Fitting an antibody to a Pseudomonas helix-turn-helix regulator

A tryptophan sits on one helix of this Pseudomonas helix-turn-helix transcriptional regulator, offering a broad aromatic surface beside a loop of charged and polar residues. That patch was the site for an antibody Fv, which was changed one substitution at a time. All structures and binding effects here were computed, and none has been tested experimentally.

The target: MSDYLLDFVKVSQKICLSRYTIYRLINDETFPKPRKIGKASRWINSEIEAWMKNLPAASADAQDYKAADL

The starting Fv: VH: EVQLQQSGAELVRPGASVKLSCTASGFTITDYYMHWVKQRPEQGLEWIGRIDTEDGSTRYAPKFQDKATITADTSSNTAYLQLSSLTSEDTAVYYCTRSTVVFKTVLVYWGQGTTLTVSS VL: DIQMTQTTSSLSASLGDRVTISCRASQDIGYYLNWYQQKPDGTVKLLIYYATRLSSGVPSRFSGSGSGTDYSLTISNLEQEDIATYFCQQFKNRLITFGGGTKVEIK

Numbering runs sequentially along each chain, with no antibody scheme. Antibody residues carry a VH or VL label, and unlabelled residues belong to the target. At the start, VH Val102 and VH Phe103 lay against the tryptophan, Trp51, while CDR-H2 formed salt bridges with Glu29 and Lys33. Each mutant was made from the best design so far, the parent, and compared with it.

With VH Y33R, predicted affinity fell below the parent's. The CDR-H1 tyrosine had packed against Glu29, and the arginine could not be placed with confidence. Pairing it with the glutamate sounds attractive, but VH Arg50 and VH Arg59 already did that job, so more positive charge may have been a poor trade for the ring.

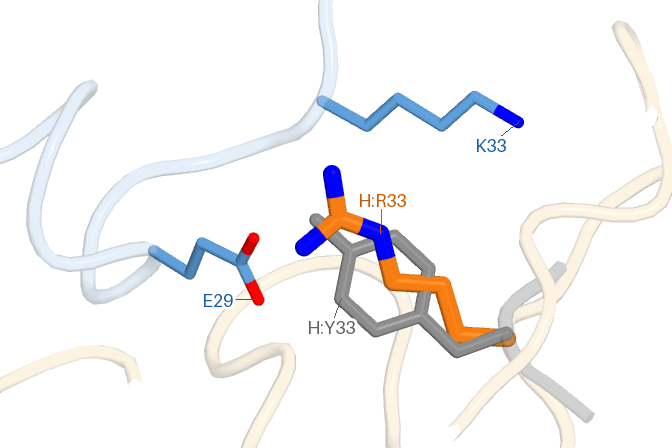
VH Y33R near Glu29 and Lys33, with the old side chain in gray, the new one in orange and target residues in blue. These views use one predicted model apiece and draw its polar contacts as dashes; the text counts only contacts that most of the models share.

VH V101S appeared inconsequential for predicted binding. The valine, in CDR-H3, had rested against Glu47. The mutant's pose was too uncertain to show what serine did instead, and the valine stayed.

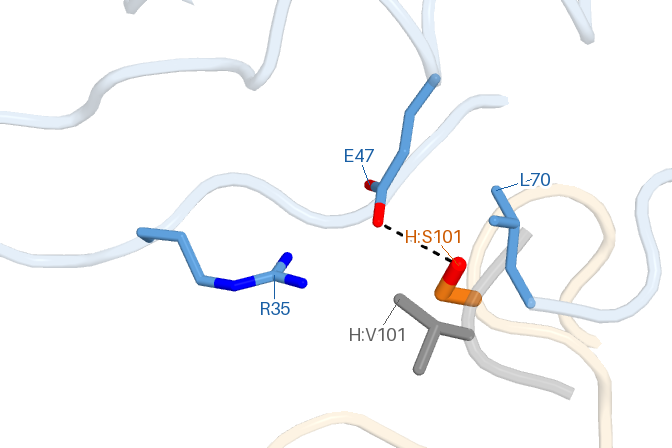
VH V101S with Arg35, Glu47 and Leu70.

After VH K104P, the antibody was predicted to hold the target far more tightly than the parent did. The CDR-H3 lysine had only grazed Glu29 and Lys33, whereas proline packed against Glu29 and Phe31. The pose shifted too: VH Tyr33 reached Lys33, VH Glu54 packed on Lys36 and hydrogen bonded to its backbone, and VH Arg59 lost its salt bridge to Glu29. Proline restricts the backbone and carries no charge, so it may have set the loop in a suitable shape while removing repulsion from Lys33. This mutant became the parent.

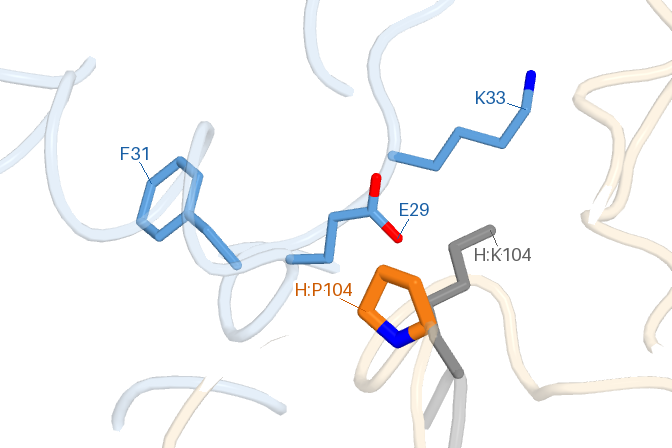
VH K104P with Glu29, Phe31 and Lys33.

Modelled affinity improved again with VH T100S. Threonine at this CDR-H3 position had scarcely reached Leu70, the target's C-terminal residue, but serine packed against it. Dropping a methyl group perhaps let the two surfaces settle closer. The serine was carried forward alongside the proline.

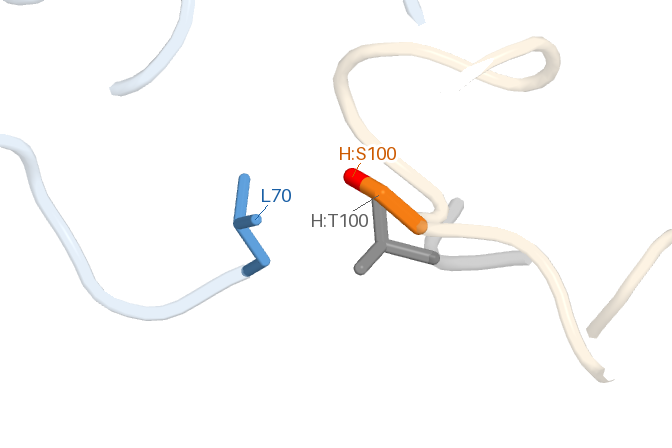
VH T100S beside Leu70.

VH V101S, tried on this new parent, appeared to leave predicted binding unchanged. Serine kept the valine's backbone hydrogen bond with Lys33 and replaced its packing on Glu47 with a hydrogen bond. In CDR-H1, VH Thr30 gained a backbone hydrogen bond to Lys33 and VH Asp31 met Arg35. The exchange seems to have been even, and the parent stood.

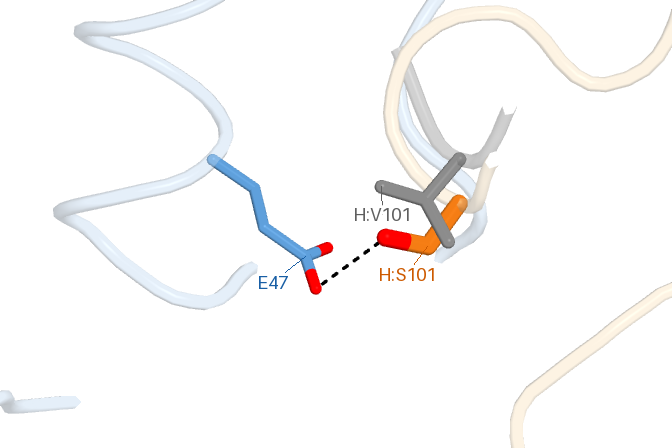
VH V101S beside Glu47.

After VL T52N, the modelled grip was about as tight as the parent's. The CDR-L2 threonine had brushed Gln63, and asparagine merely brushed Ala60 and Ala62 instead. With so little contact either way, there was probably little to gain, and the substitution was set aside.

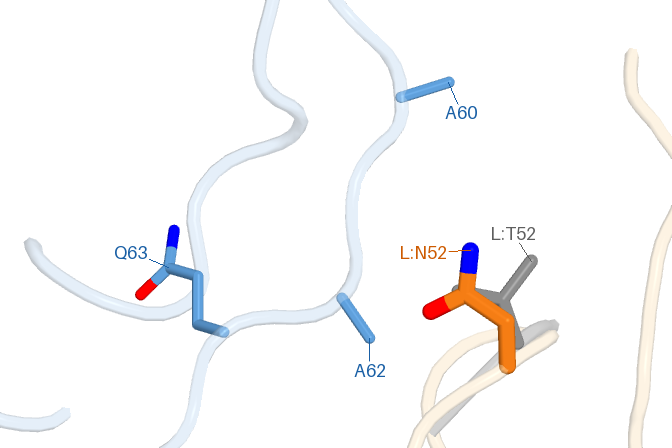
VL T52N near Ala60, Ala62 and Gln63.

Predicted affinity held steady with VH D31N. The CDR-H1 aspartate had lain at the fringe of Lys33 and Arg35, and the neutral asparagine packed against Arg35. Closer contact may have offset the loss of a weak charge attraction. The parent kept its aspartate.

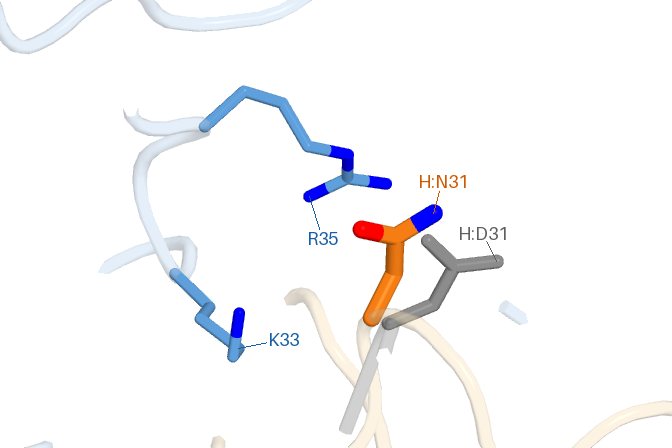
VH D31N with Lys33 and Arg35.

VH P104F appeared severely detrimental to predicted binding. In this parent, proline packed on Glu29 and Thr30. Phenylalanine contacted Glu29, Pro32 and Lys33 and made a backbone hydrogen bond with Glu29, while VH Phe103 picked up Thr30 and VL Tyr49 picked up Asn54. However, VH Tyr33 came off Lys33, and the hydrogen bonds from VH Val101 to Lys33 and VH Glu54 to Lys36 disappeared. Since proline outdid both lysine and phenylalanine, its compact, constrained shape probably mattered more than hydrophobicity alone. It stayed.

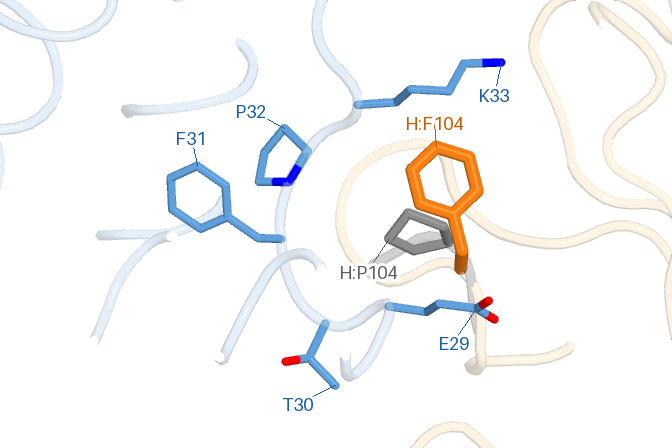
VH P104F along the target loop from Glu29 to Lys33.

After VH Y32H, the antibody was expected to bind about as tightly as the parent. This CDR-H1 tyrosine had hardly touched Lys33, and histidine made no lasting contact with the target. The position seemed peripheral, and tyrosine was retained.

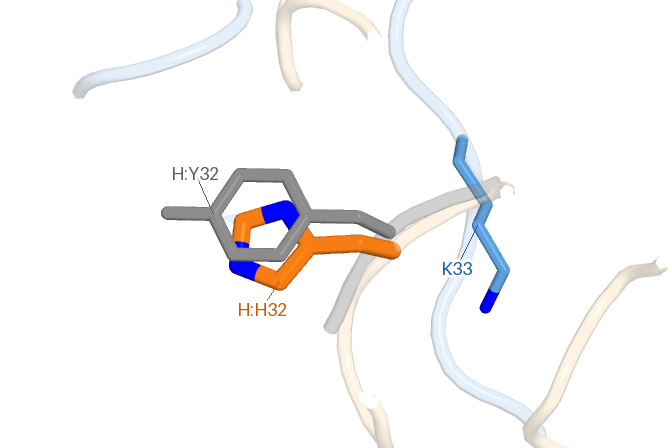
VH Y32H near Lys33.

Computed affinity stayed level with VL R53K. The CDR-L2 arginine had packed on Asn54 and hydrogen bonded to its side chain and to the backbone of Asn54 and Leu55. Lysine gave up those bonds but packed on Asn54 and Tyr65, and VH Phe103 gained contact with Thr30. Either the new packing compensated or the bonds were worth little, as can happen where water competes for them. The parent was unchanged.

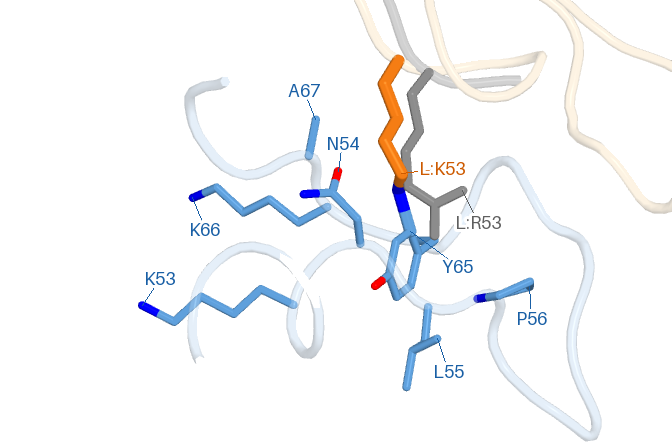
VL R53K with Asn54, Leu55 and Tyr65 among the surrounding target residues.

VL Y32F appeared neutral for predicted binding. Both rings packed against Thr30 from CDR-L1, which suggests that the hydroxyl contributed little. The substitution was not adopted.

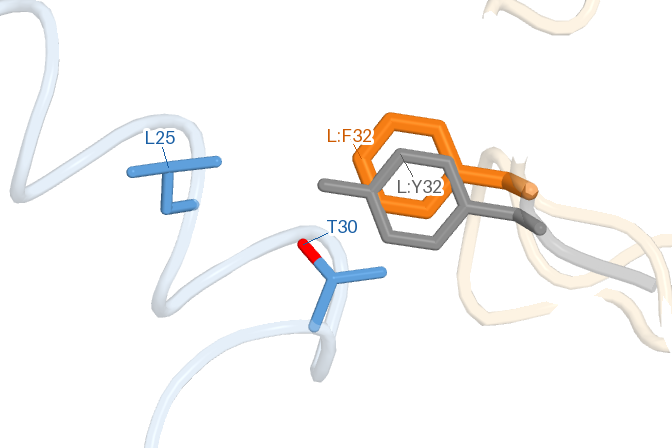
VL Y32F with Leu25 and Thr30.

After VH E54K, the modelled hold was looser than the parent's. The CDR-H2 glutamate had formed a salt bridge with Lys33, packed on Lys36 and hydrogen bonded to its backbone. Lysine only skimmed Lys33, and the backbone bond between VH Val101 and Lys33 was lost as well. A positive charge facing the target's lysines was the likely trouble, and the glutamate remained.

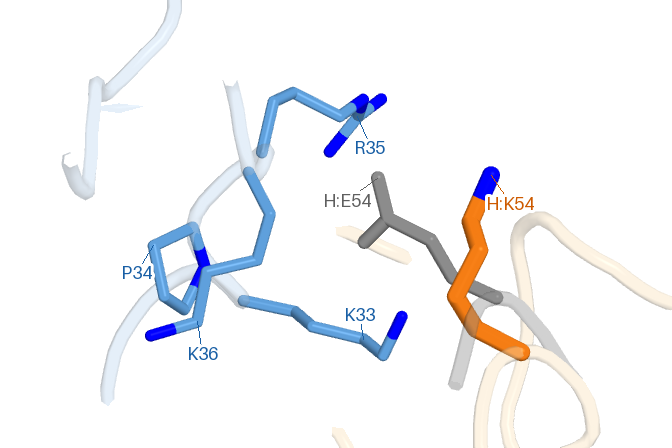
VH E54K beside the stretch from Lys33 to Lys36.

Predicted affinity was maintained with VL T52K. Despite its length and charge, lysine made only the same glancing contact with Gln63 as threonine, so it was not taken up.

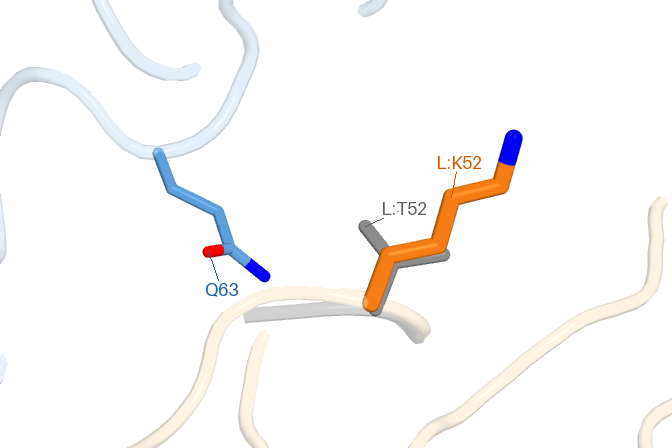
VL T52K near Gln63.

VL R94E appeared strongly harmful to predicted binding. The CDR-L3 arginine had hydrogen bonded to the side chain and backbone of Asn27, shared a backbone hydrogen bond with Asp28 and packed on Glu29. The mutant yielded no reliable pose, so any explanation is tentative, but glutamate lacks arginine's hydrogen bond donors and would bring negative charge toward Asp28 and Glu29. The arginine was kept.

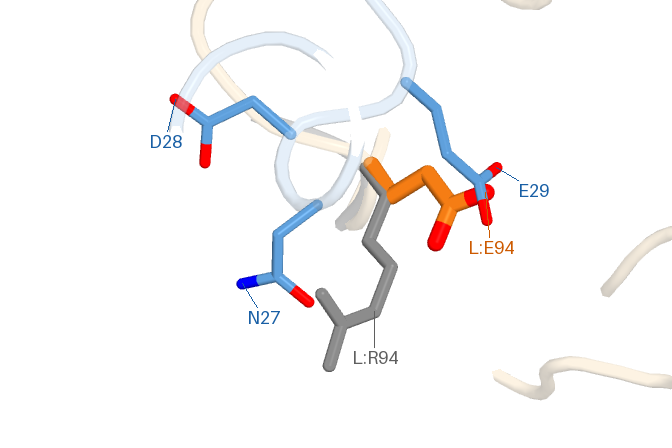
VL R94E laid onto the parent's pose, with Asn27, Asp28 and Glu29.

After VH T105I, the antibody was predicted to grip more loosely than the parent. The CDR-H3 threonine had packed on Glu29 and hydrogen bonded to its backbone. Isoleucine still packed there but could bond only through its own main chain. VH Phe103 gained Thr30 and Leu70, and VL Tyr49 bonded to the backbone of Ala68, but VH Pro104 and VL Tyr32 both left Thr30, and VH Val101 lost its bond with Lys33. The small hydroxyl-bearing side chain may have helped keep the loop in register, and it stayed in the parent.

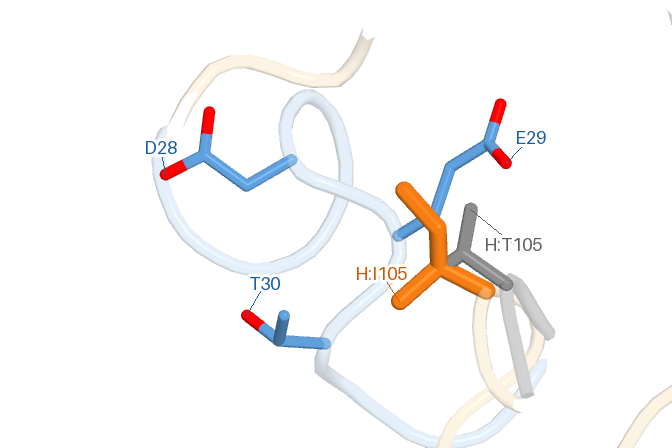
VH T105I with Asp28, Glu29 and Thr30.

Modelled affinity matched the parent's with VL T52S. Serine lost even the faint touch on Gln63 and was not carried forward. Together with asparagine and lysine, it suggested that this position had little say in binding.

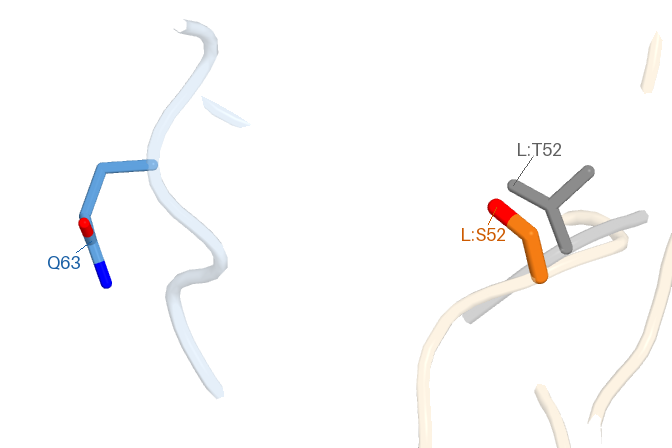
VL T52S near Gln63.

VH D52T appeared highly detrimental to predicted binding. The CDR-H2 aspartate had formed salt bridges with Lys33 and Lys36, while threonine held no stable contact with the target. VH Thr105 also lost its packing on Glu29. A new backbone hydrogen bond from VH Thr30 to Lys33 and packing of VH Phe103 on Thr30 did not make up the difference. Threonine cannot balance the lysines' charge, which probably explains the drop, and the aspartate was retained.

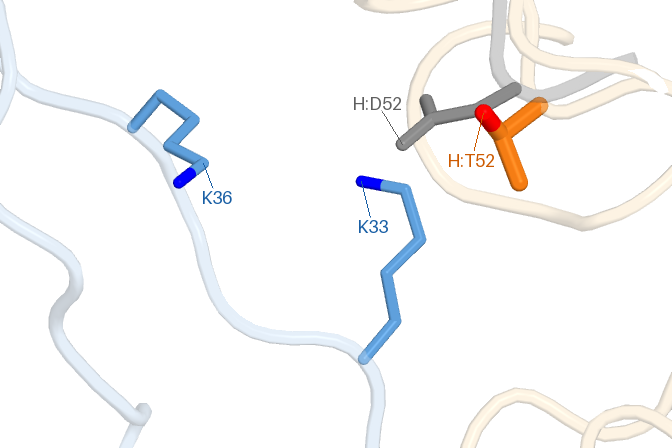
VH D52T with Lys33 and Lys36.

The best design overall carried VH T100S/K104P. It was predicted to bind far better than the starting Fv, with moderate confidence in the modelled interface.

Its sequence: VH: EVQLQQSGAELVRPGASVKLSCTASGFTITDYYMHWVKQRPEQGLEWIGRIDTEDGSTRYAPKFQDKATITADTSSNTAYLQLSSLTSEDTAVYYCTRSSVVFPTVLVYWGQGTTLTVSS VL: DIQMTQTTSSLSASLGDRVTISCRASQDIGYYLNWYQQKPDGTVKLLIYYATRLSSGVPSRFSGSGSGTDYSLTISNLEQEDIATYFCQQFKNRLITFGGGTKVEIK

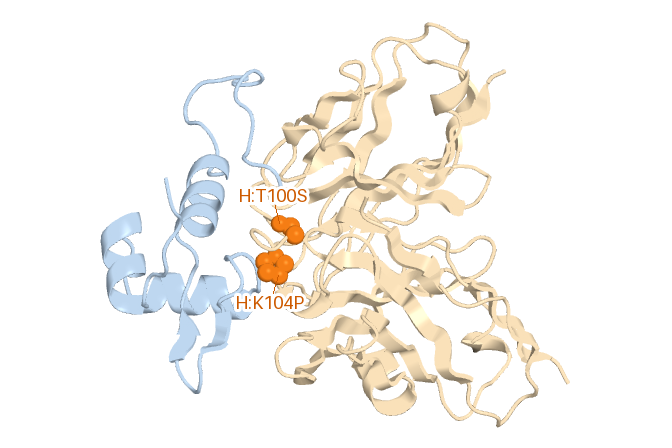
The final complex, with the target in pale blue, the antibody in pale orange and the side chains of VH T100S/K104P as orange spheres.

The predictions favor a binder that meets the target's charges with opposite ones. Lys33 and Lys36 call for acidic partners in VH Asp52 and VH Glu54, joined in the model by VH Asp55. The stretch from Asn27 to Glu29 suits VL Arg94, with VH Arg50 pairing with Glu29 and the ring of VH Tyr33 packed against Glu29 and Lys33. In CDR-H3, the favored side chains are compact: VH Ser100 against Leu70, and VH Pro104 and VH Thr105 against the Glu29 loop. VH Val102 and VH Phe103 cover Trp51, though neither was varied.

There was latitude at VH positions 31, 32 and 101 and VL positions 32, 52 and 53, where the substitutions tried made little predicted difference. The models argue against removing or reversing the charges at VH 52, VH 54 and VL 94, putting arginine at VH 33, or placing larger hydrophobic side chains at VH 104 and 105, even when those make new contacts of their own.